The target was a TFIIB-type zinc ribbon-containing protein from Alkalicoccus daliensis.

Target sequence: MMSERLLEAAFSRQESATCPYCGGVLQHRYVEYYCTYCSMQLQTFDTHRNGERIPPPKVRTVLGVHLNKSTPELMKFSTFELLQLLKLAREEQEETHHLLHTITKLQKATGEEILRREEQISNNVYEKITRKVYAIETLLQQRLDFIPRKITEDALFRYEEKLSDTKKRYI

Starting nanobody (VHH) binder, numbered sequentially rather than by an antibody scheme: QVQLVESGGGLVQPGRSLRLSCAASGYIFGGFRRAWYRQAPGKQRELVASISRKGNADYADSVKGRFTISRDNGKNTVYLQMNSLKPEDTAVYYCNVALGLYWGQGTQVTVSS

Structure prediction before any mutation:
Amino acid sequence: MMSERLLEAAFSRQESATCPYCGGVLQHRYVEYYCTYCSMQLQTFDTHRNGERIPPPKVRTVLGVHLNKSTPELMKFSTFELLQLLKLAREEQEETHHLLHTITKLQKATGEEILRREEQISNNVYEKITRKVYAIETLLQQRLDFIPRKITEDALFRYEEKLSDTKKRYI
Amino acid sequence: QVQLVESGGGLVQPGRSLRLSCAASGYIFGGFRRAWYRQAPGKQRELVASISRKGNADYADSVKGRFTISRDNGKNTVYLQMNSLKPEDTAVYYCNVALGLYWGQGTQVTVSS
């Protein structure tokens, strides 16, 4: 009778959900999990047990070709890959915004009809990249519970270094 | 209206080279992102190469080292140099502006012995 209660207590002790990337113990947040070390929110089906990790991925450089991927395809990217892609997308959005702003000022100053056409085309391009930025930000909001305002090369480098650490030291 | 005209496609033997060109018209000031896609029969359209406004080029793994994308912003034209062509490169090749916003009609490339 007493040994049965001890066995039940032992079986009621659940192993904590652990991050598949760093092996750290996850925080339960609402209906999901959060890894404070990797700054990632995880669905229950993505969590691991006992500190087991996905083998460290080979370095994956996110390239400009990945900007062309659809939202369902981007959902398969890691948080690190999405952060890299968001940085690239925001850079292209800024360049396109600057071009649109320049054309708009010139069109207002001259009133020329050909510049109205240029403005419309530039606006269409700006809207396209802006929708891409929004799609990536939405994915990151779901994973991080926030959207990074600025992504620097140093921040990406430090994040990548954390992913490569095989030790579980953040308990 | 933005118009894209591809040229330079054709029938070639394996190991040979082709150079595709895509001239864009309907805008003057934009150095927008340009890309080449291809679609083989019965397959989904796939990205081959992309080049940014600043000239940074990126490639799909299947063509890396064999294909080179380049641009001439003065002519509003993008190029695809395709070397060491393989039968698997057989497709209709499409040029693109701005992440799928504007498309050309395509040019056929056939690599056959």

All structures and outcomes below are computed predictions, not laboratory measurements.

S50T/A98G on the binder raised predicted binding relative to the starting design. In CDR2, Ser50 had rested against target Val65, and Thr50, with its extra methyl group, also reached Gly64. In CDR3, Ala98 had packed against target Val125, whereas Gly98 only grazed Val125 and Lys128. CDR1 adjusted too: Tyr27 exchanged target Ile121 for Leu106 and gained a backbone hydrogen bond to Glu118 as binder Phe29 lost its own, while binder Ile28 reached target Ile103. Binder Lys54 lost its salt bridge to target Glu95. Neither mutation could be credited alone, and both were carried forward in the new incumbent.

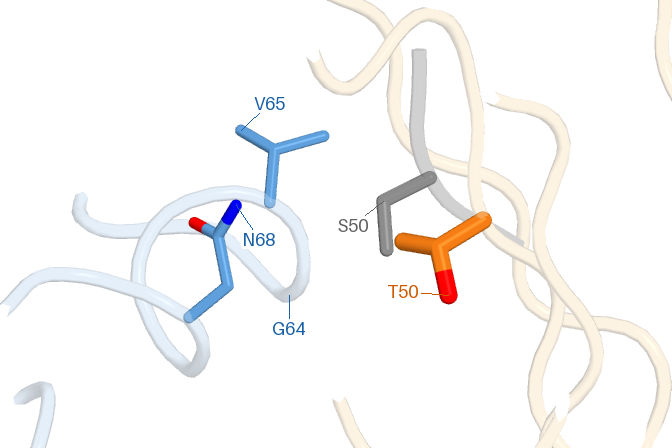
S50T beside target Gly64, Val65 and Asn68, with the old side chain gray, the new one orange and target residues blue. In every panel, a dashed line is a polar contact in that particular model; the text counts only contacts that most of the models share.

R33L/L101S, compared with the incumbent, was predicted to reduce affinity sharply. Binder Arg33 had contacted target Leu67 and formed a salt bridge with Glu92, while binder Leu101 had lain along a target helix at Asn124, Val125 and Lys128. The candidate could not be placed reliably on the target. Leucine cannot pair with a carboxylate and serine offers little nonpolar surface, so either mutation could have been responsible.

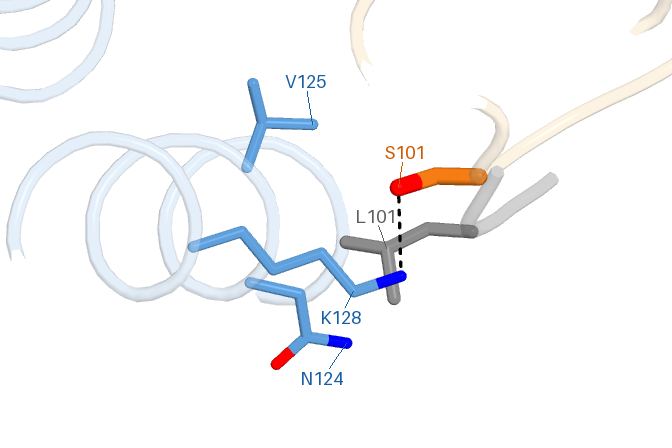
L101S beside target Asn124, Val125 and Lys128.

For the I28N/D58E/G98L candidate, modelled binding was far weaker than the incumbent's. Binder Ile28 had packed against target Ile103 and Glu118, and binder Asp58 had sat against target Leu63 while hydrogen bonding to the Gly64 backbone. No dependable binding mode emerged. A polar amide in a nonpolar site, a longer acid at 58 and added bulk at 98 were all plausible causes.

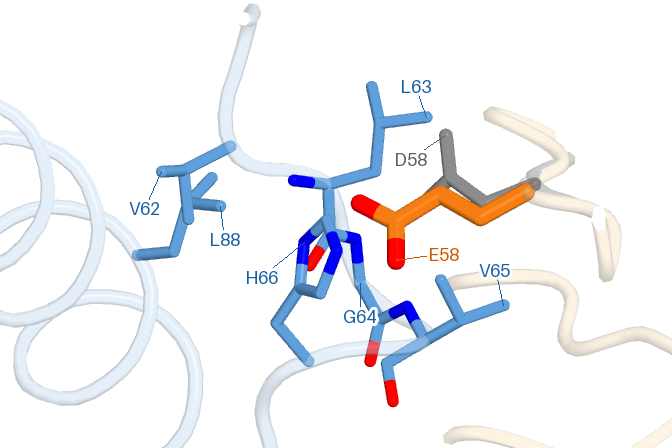
D58E near target Leu63, Gly64 and Val65.

I28Q/L99V/L101G sent predicted binding far below that of the incumbent. Binder Leu99 had contacted target Lys128 and Ile129, with a backbone hydrogen bond to Lys128. The mutations shortened this side chain, removed that of binder Leu101 and made position 28 polar. The new contacts were uncertain, but withdrawing nonpolar surface from CDR1 and CDR3 together probably left too little to cover the target helices.

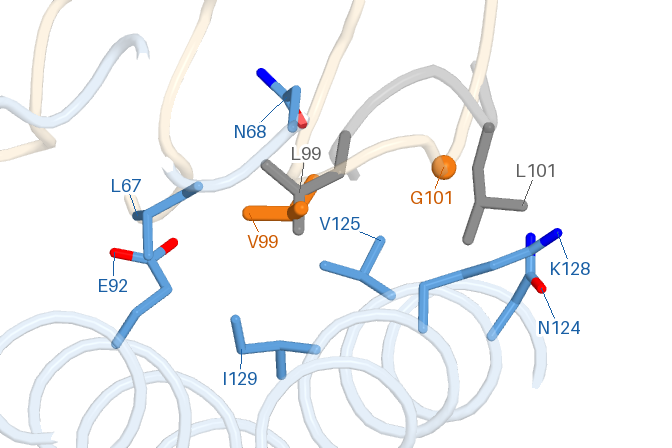
L99V and L101G near target Leu67, Asn124, Val125, Lys128 and Ile129.

G26I/F32L was predicted to leave affinity about unchanged. Binder Gly26 had only brushed target Glu118, whereas Ile26 lay against Arg117 and Ile121. Binder Leu32 kept the contacts of Phe32 with target Leu99 and Val125 but not Ser122. Target Ile121 gained binder Ile28 as a partner and lost binder Val2, and binder Tyr27 left target Leu106. Gains and losses may have cancelled, and the aromatic ring at 32 appeared dispensable. The incumbent was retained.

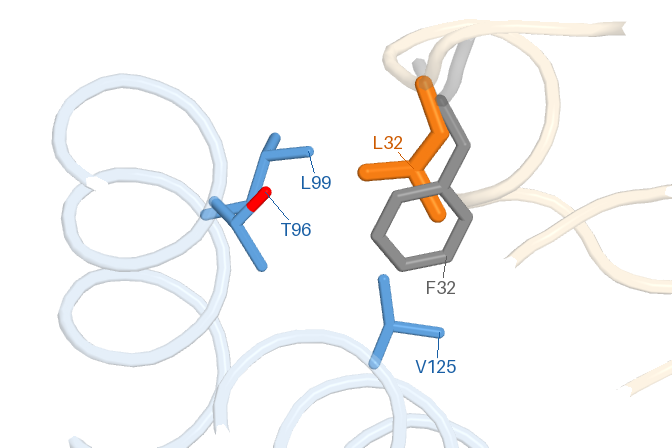
F32L beside target Thr96, Leu99 and Val125.

The Y27N/G31K/Y102R candidate had much weaker computed binding than the incumbent. Binder Tyr102 had covered target Ile121, Asn124 and Val125 and hydrogen bonded to Asn124. Binder Tyr27 had met target Leu106, and binder Gly31 had lain at the edge of target Leu99. The candidate's placement was unresolved. It may have suffered from losing the aromatic rings, or from bringing long, charged side chains to largely nonpolar surfaces.

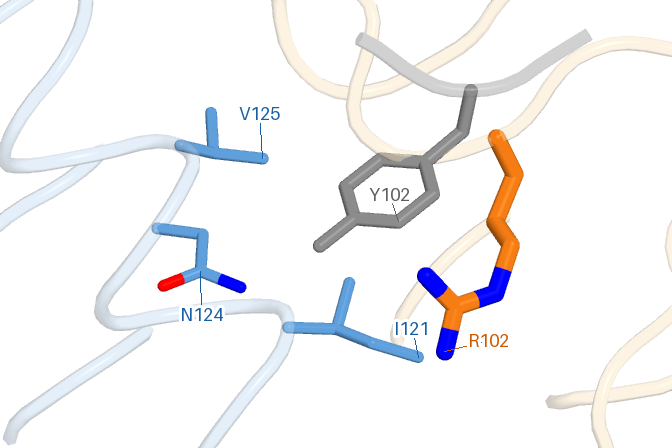
Y102R beside target Ile121, Asn124 and Val125.

With I28T/D58E on the binder, predicted binding fell steeply against the incumbent. Thr28 held no stable contact, giving up the packing of Ile28 against target Ile103 and Glu118 and its backbone hydrogen bond to Glu118. Binder Tyr27 lost its own bond to Glu118 and moved from target Leu106 to lie against Glu118 and Ile121, and binder Arg33 left target Leu67. Binder Glu58 still contacted target Leu63 and bonded to the Gly64 backbone. The contacts therefore pointed toward position 28, although neither mutation was tested alone.

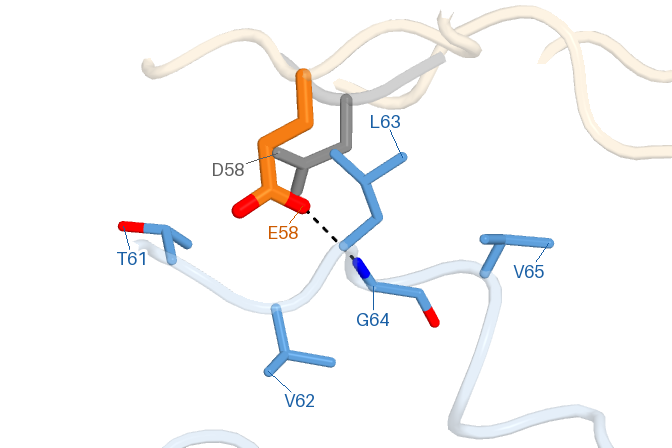
D58E alongside target residues Thr61 to Val65.

K54R/G98Q/L99D was expected to reduce affinity greatly relative to the incumbent. Binder Lys54 had been only marginally in contact with target Glu95, as had binder Gly98 with target Val125 and Lys128. The model gave no trustworthy complex. Although aspartate at 99 might in principle pair with target Lys128, it lacks the hydrocarbon that leucine had laid against Lys128 and Ile129. Glutamine at 98 may also have crowded the interface.

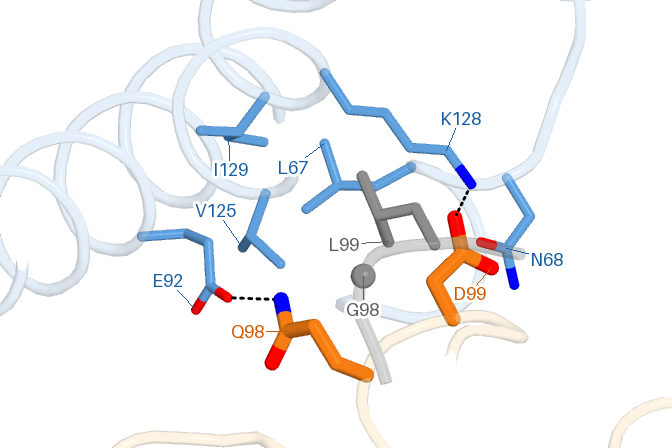
L99D and G98Q near target Leu67, Val125, Lys128 and Ile129.

For D58Y/G98L/L99Y, modelled binding was far weaker than that of the incumbent. Each mutation enlarged a binder side chain close to the target: 58 at Leu63 and Gly64, and 98 and 99 at the helix bearing Val125, Lys128 and Ile129. No reliable arrangement was found, which suggested that these sites could not take so much bulk at once, even of a mostly nonpolar kind.

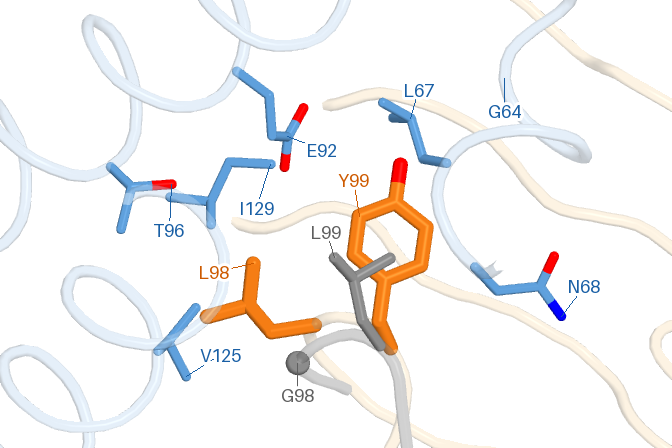
L99Y and G98L near target Leu67, Asn68, Val125 and Ile129.

F32I/D58S/Y59S on the binder moved predicted binding up from the incumbent. Ser58 kept the contact with target Leu63 and hydrogen bonded to the backbone of Val65 as well as Gly64. A small hydroxyl that can both donate and accept may suit this stretch of main chain better than a carboxylate. Binder Ser59, like Tyr59, only skimmed target Val65. Binder Ile32 gave up the packing of Phe32, keeping just a glancing contact with target Leu99, while binder Ile28 extended to target Leu99 and Ile121. Binder Phe29 and Tyr102 lost contact with target Ile121 and Val125, respectively. The gain could not be assigned to one mutation, and all three entered the new incumbent.

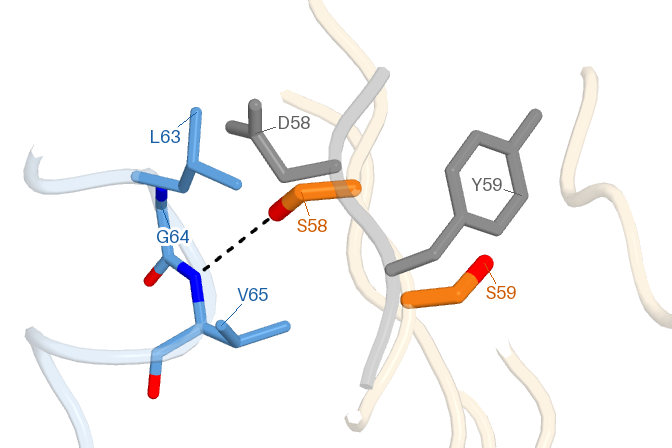
D58S and Y59S beside target Leu63, Gly64 and Val65.

Y27F/S58A/S59R, compared with this incumbent, was predicted to cut affinity severely. Binder Phe27 preserved the backbone hydrogen bond to target Glu118. Binder Ala58, however, lost target Leu63 and the bonds to Gly64 and Val65, and merely grazed Thr61, while binder Arg59 made faint contact with target Thr61 and Val62. The binder shifted, its Ile28 parting from target Leu99 and Ile121 and its Arg33 from target Leu67. Removing the hydroxyl at 58 may have released CDR2, though the other mutations could have contributed.

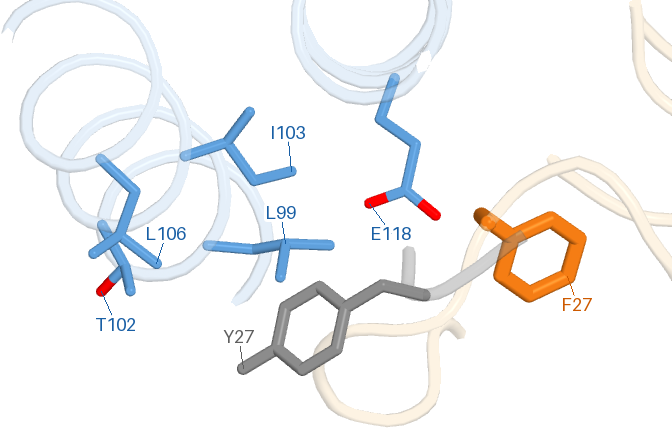
Y27F near target Ile103, Leu106 and Glu118.

The G26E/T50A candidate was computed to bind far more weakly than the incumbent. Binder Glu26 reached target Ile121, but put an acid where glycine had bordered target Glu118. Binder Ala50 kept target Val65 and lost Gly64. Binder Arg33 traded its salt bridge with target Glu92 for hydrogen bonds to Asn68 and the Gly64 backbone, and binder Leu99 lost its backbone bond to target Lys128. The new contacts, including that of binder Ile32 with target Val125, apparently did not compensate.

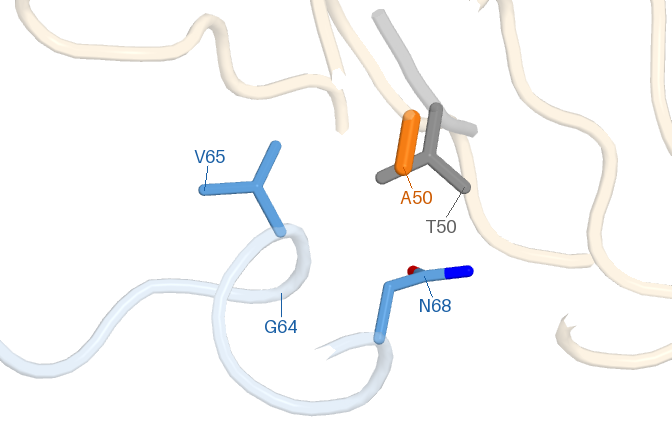
T50A beside target Gly64, Val65 and Asn68.

I28N/T50S/G98L brought predicted binding far down from the incumbent. Binder Ile28 had been nestled among target Leu99, Ile103, Glu118 and Ile121, a mostly nonpolar setting that probably suited asparagine poorly. Binder Ser50 lacked the methyl group of the threonine that had met target Gly64 and Val65, and leucine at 98 added bulk near target Val125. With no credible structure for the complex, these effects could not be separated.

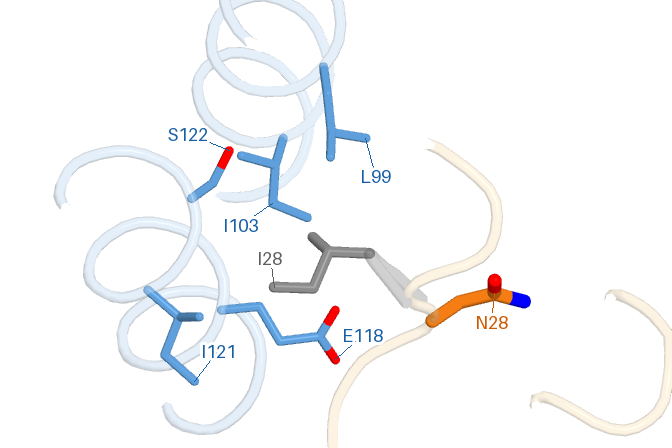
I28N among target Leu99, Ile103, Glu118 and Ile121.

I28V/S59F/G98R was predicted to weaken affinity greatly against the incumbent. Valine kept binder position 28 nonpolar but shortened its reach, and phenylalanine replaced a serine that had scarcely met target Val65. Arginine at 98 introduced a long, positive side chain near target Lys128, where crowding and repulsion were both possible. The candidate's orientation remained uncertain, so no contacts could confirm this.

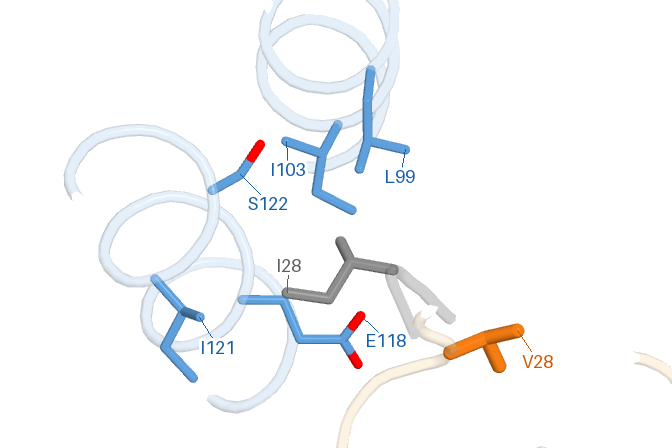
I28V among target Leu99, Ile103, Ile121 and Ser122.

For the S58D/L99S candidate, expected binding was much weaker than the incumbent's. Binder Leu99 had spanned target Leu67 and Lys128, which serine is probably too short and polar to do. Aspartate replaced the serine that had bonded to the backbone of target Gly64 and Val65. The complex was not modelled with confidence. Because earlier incumbents had accommodated Asp58, L99S seemed the likelier main cause.

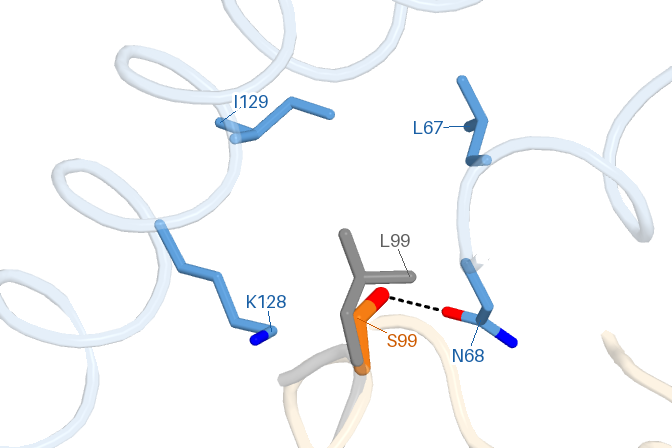
L99S near target Leu67, Asn68, Lys128 and Ile129.

G26S/Y27L/S58L on the binder lowered predicted binding steeply relative to the incumbent. Ser26 gained a hydrogen bond to target Glu118 and binder Leu27 kept its backbone bond there, but binder Ile28 lost its own. Binder Leu58 still touched target Leu63 yet no longer bonded to the Gly64 and Val65 backbone, and binder Arg33 and Leu47 left target Leu67 and Asn68, respectively. Added CDR1 packing against target Ile121, Ser122 and Val125 seemingly could not offset these losses.

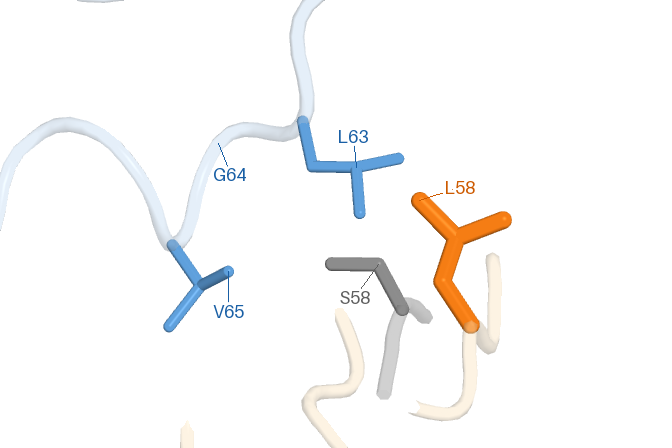
S58L beside target Leu63, Gly64 and Val65.

The best design overall carried F32I/S50T/D58S/Y59S/A98G. Its interface was modelled with confidence, and its predicted binding was far stronger than that of the starting design.

Final sequence: QVQLVESGGGLVQPGRSLRLSCAASGYIFGGIRRAWYRQAPGKQRELVATISRKGNASSADSVKGRFTISRDNGKNTVYLQMNSLKPEDTAVYYCNVGLGLYWGQGTQVTVSS

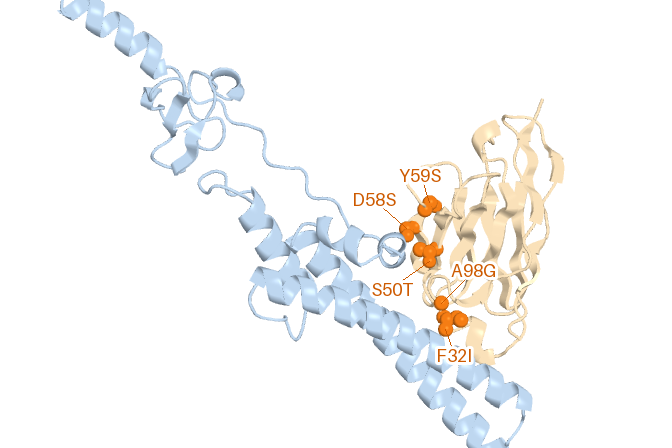
The final complex, with the target pale blue, the binder pale orange and side chains that differ from the start as orange spheres.

The predictions favored aliphatic binder side chains against the target helices: Ile28 among target Leu99, Ile103 and Ile121, Leu99 between target Leu67 and Lys128, and Leu101 along target Asn124 and Lys128. Polar contacts accompanied these. The binder backbone at 27 and 28 bonded to target Glu118, binder Arg33 and Lys54 paired with target Glu92 and Glu95, and binder Tyr37 and Tyr102 bonded to target Asn68 and Asn124. Against target Leu63 to Val65, the preferred combination used the small hydroxyl side chains of binder Thr50 and Ser58. Binder positions 32 and 59 did not need aromatic rings.

The predictions disfavored candidates with polar or shorter residues at binder position 28, any tested replacement of binder Leu99 or Leu101, anything larger than alanine at 98, or a bulky or nonpolar residue at 58. Because mutations always came in groups, these preferences were inferred from recurring patterns. Overall, the modelled interface fared best with its nonpolar anchors intact, glycine at 98 and its hydrogen bonds to the target backbone preserved.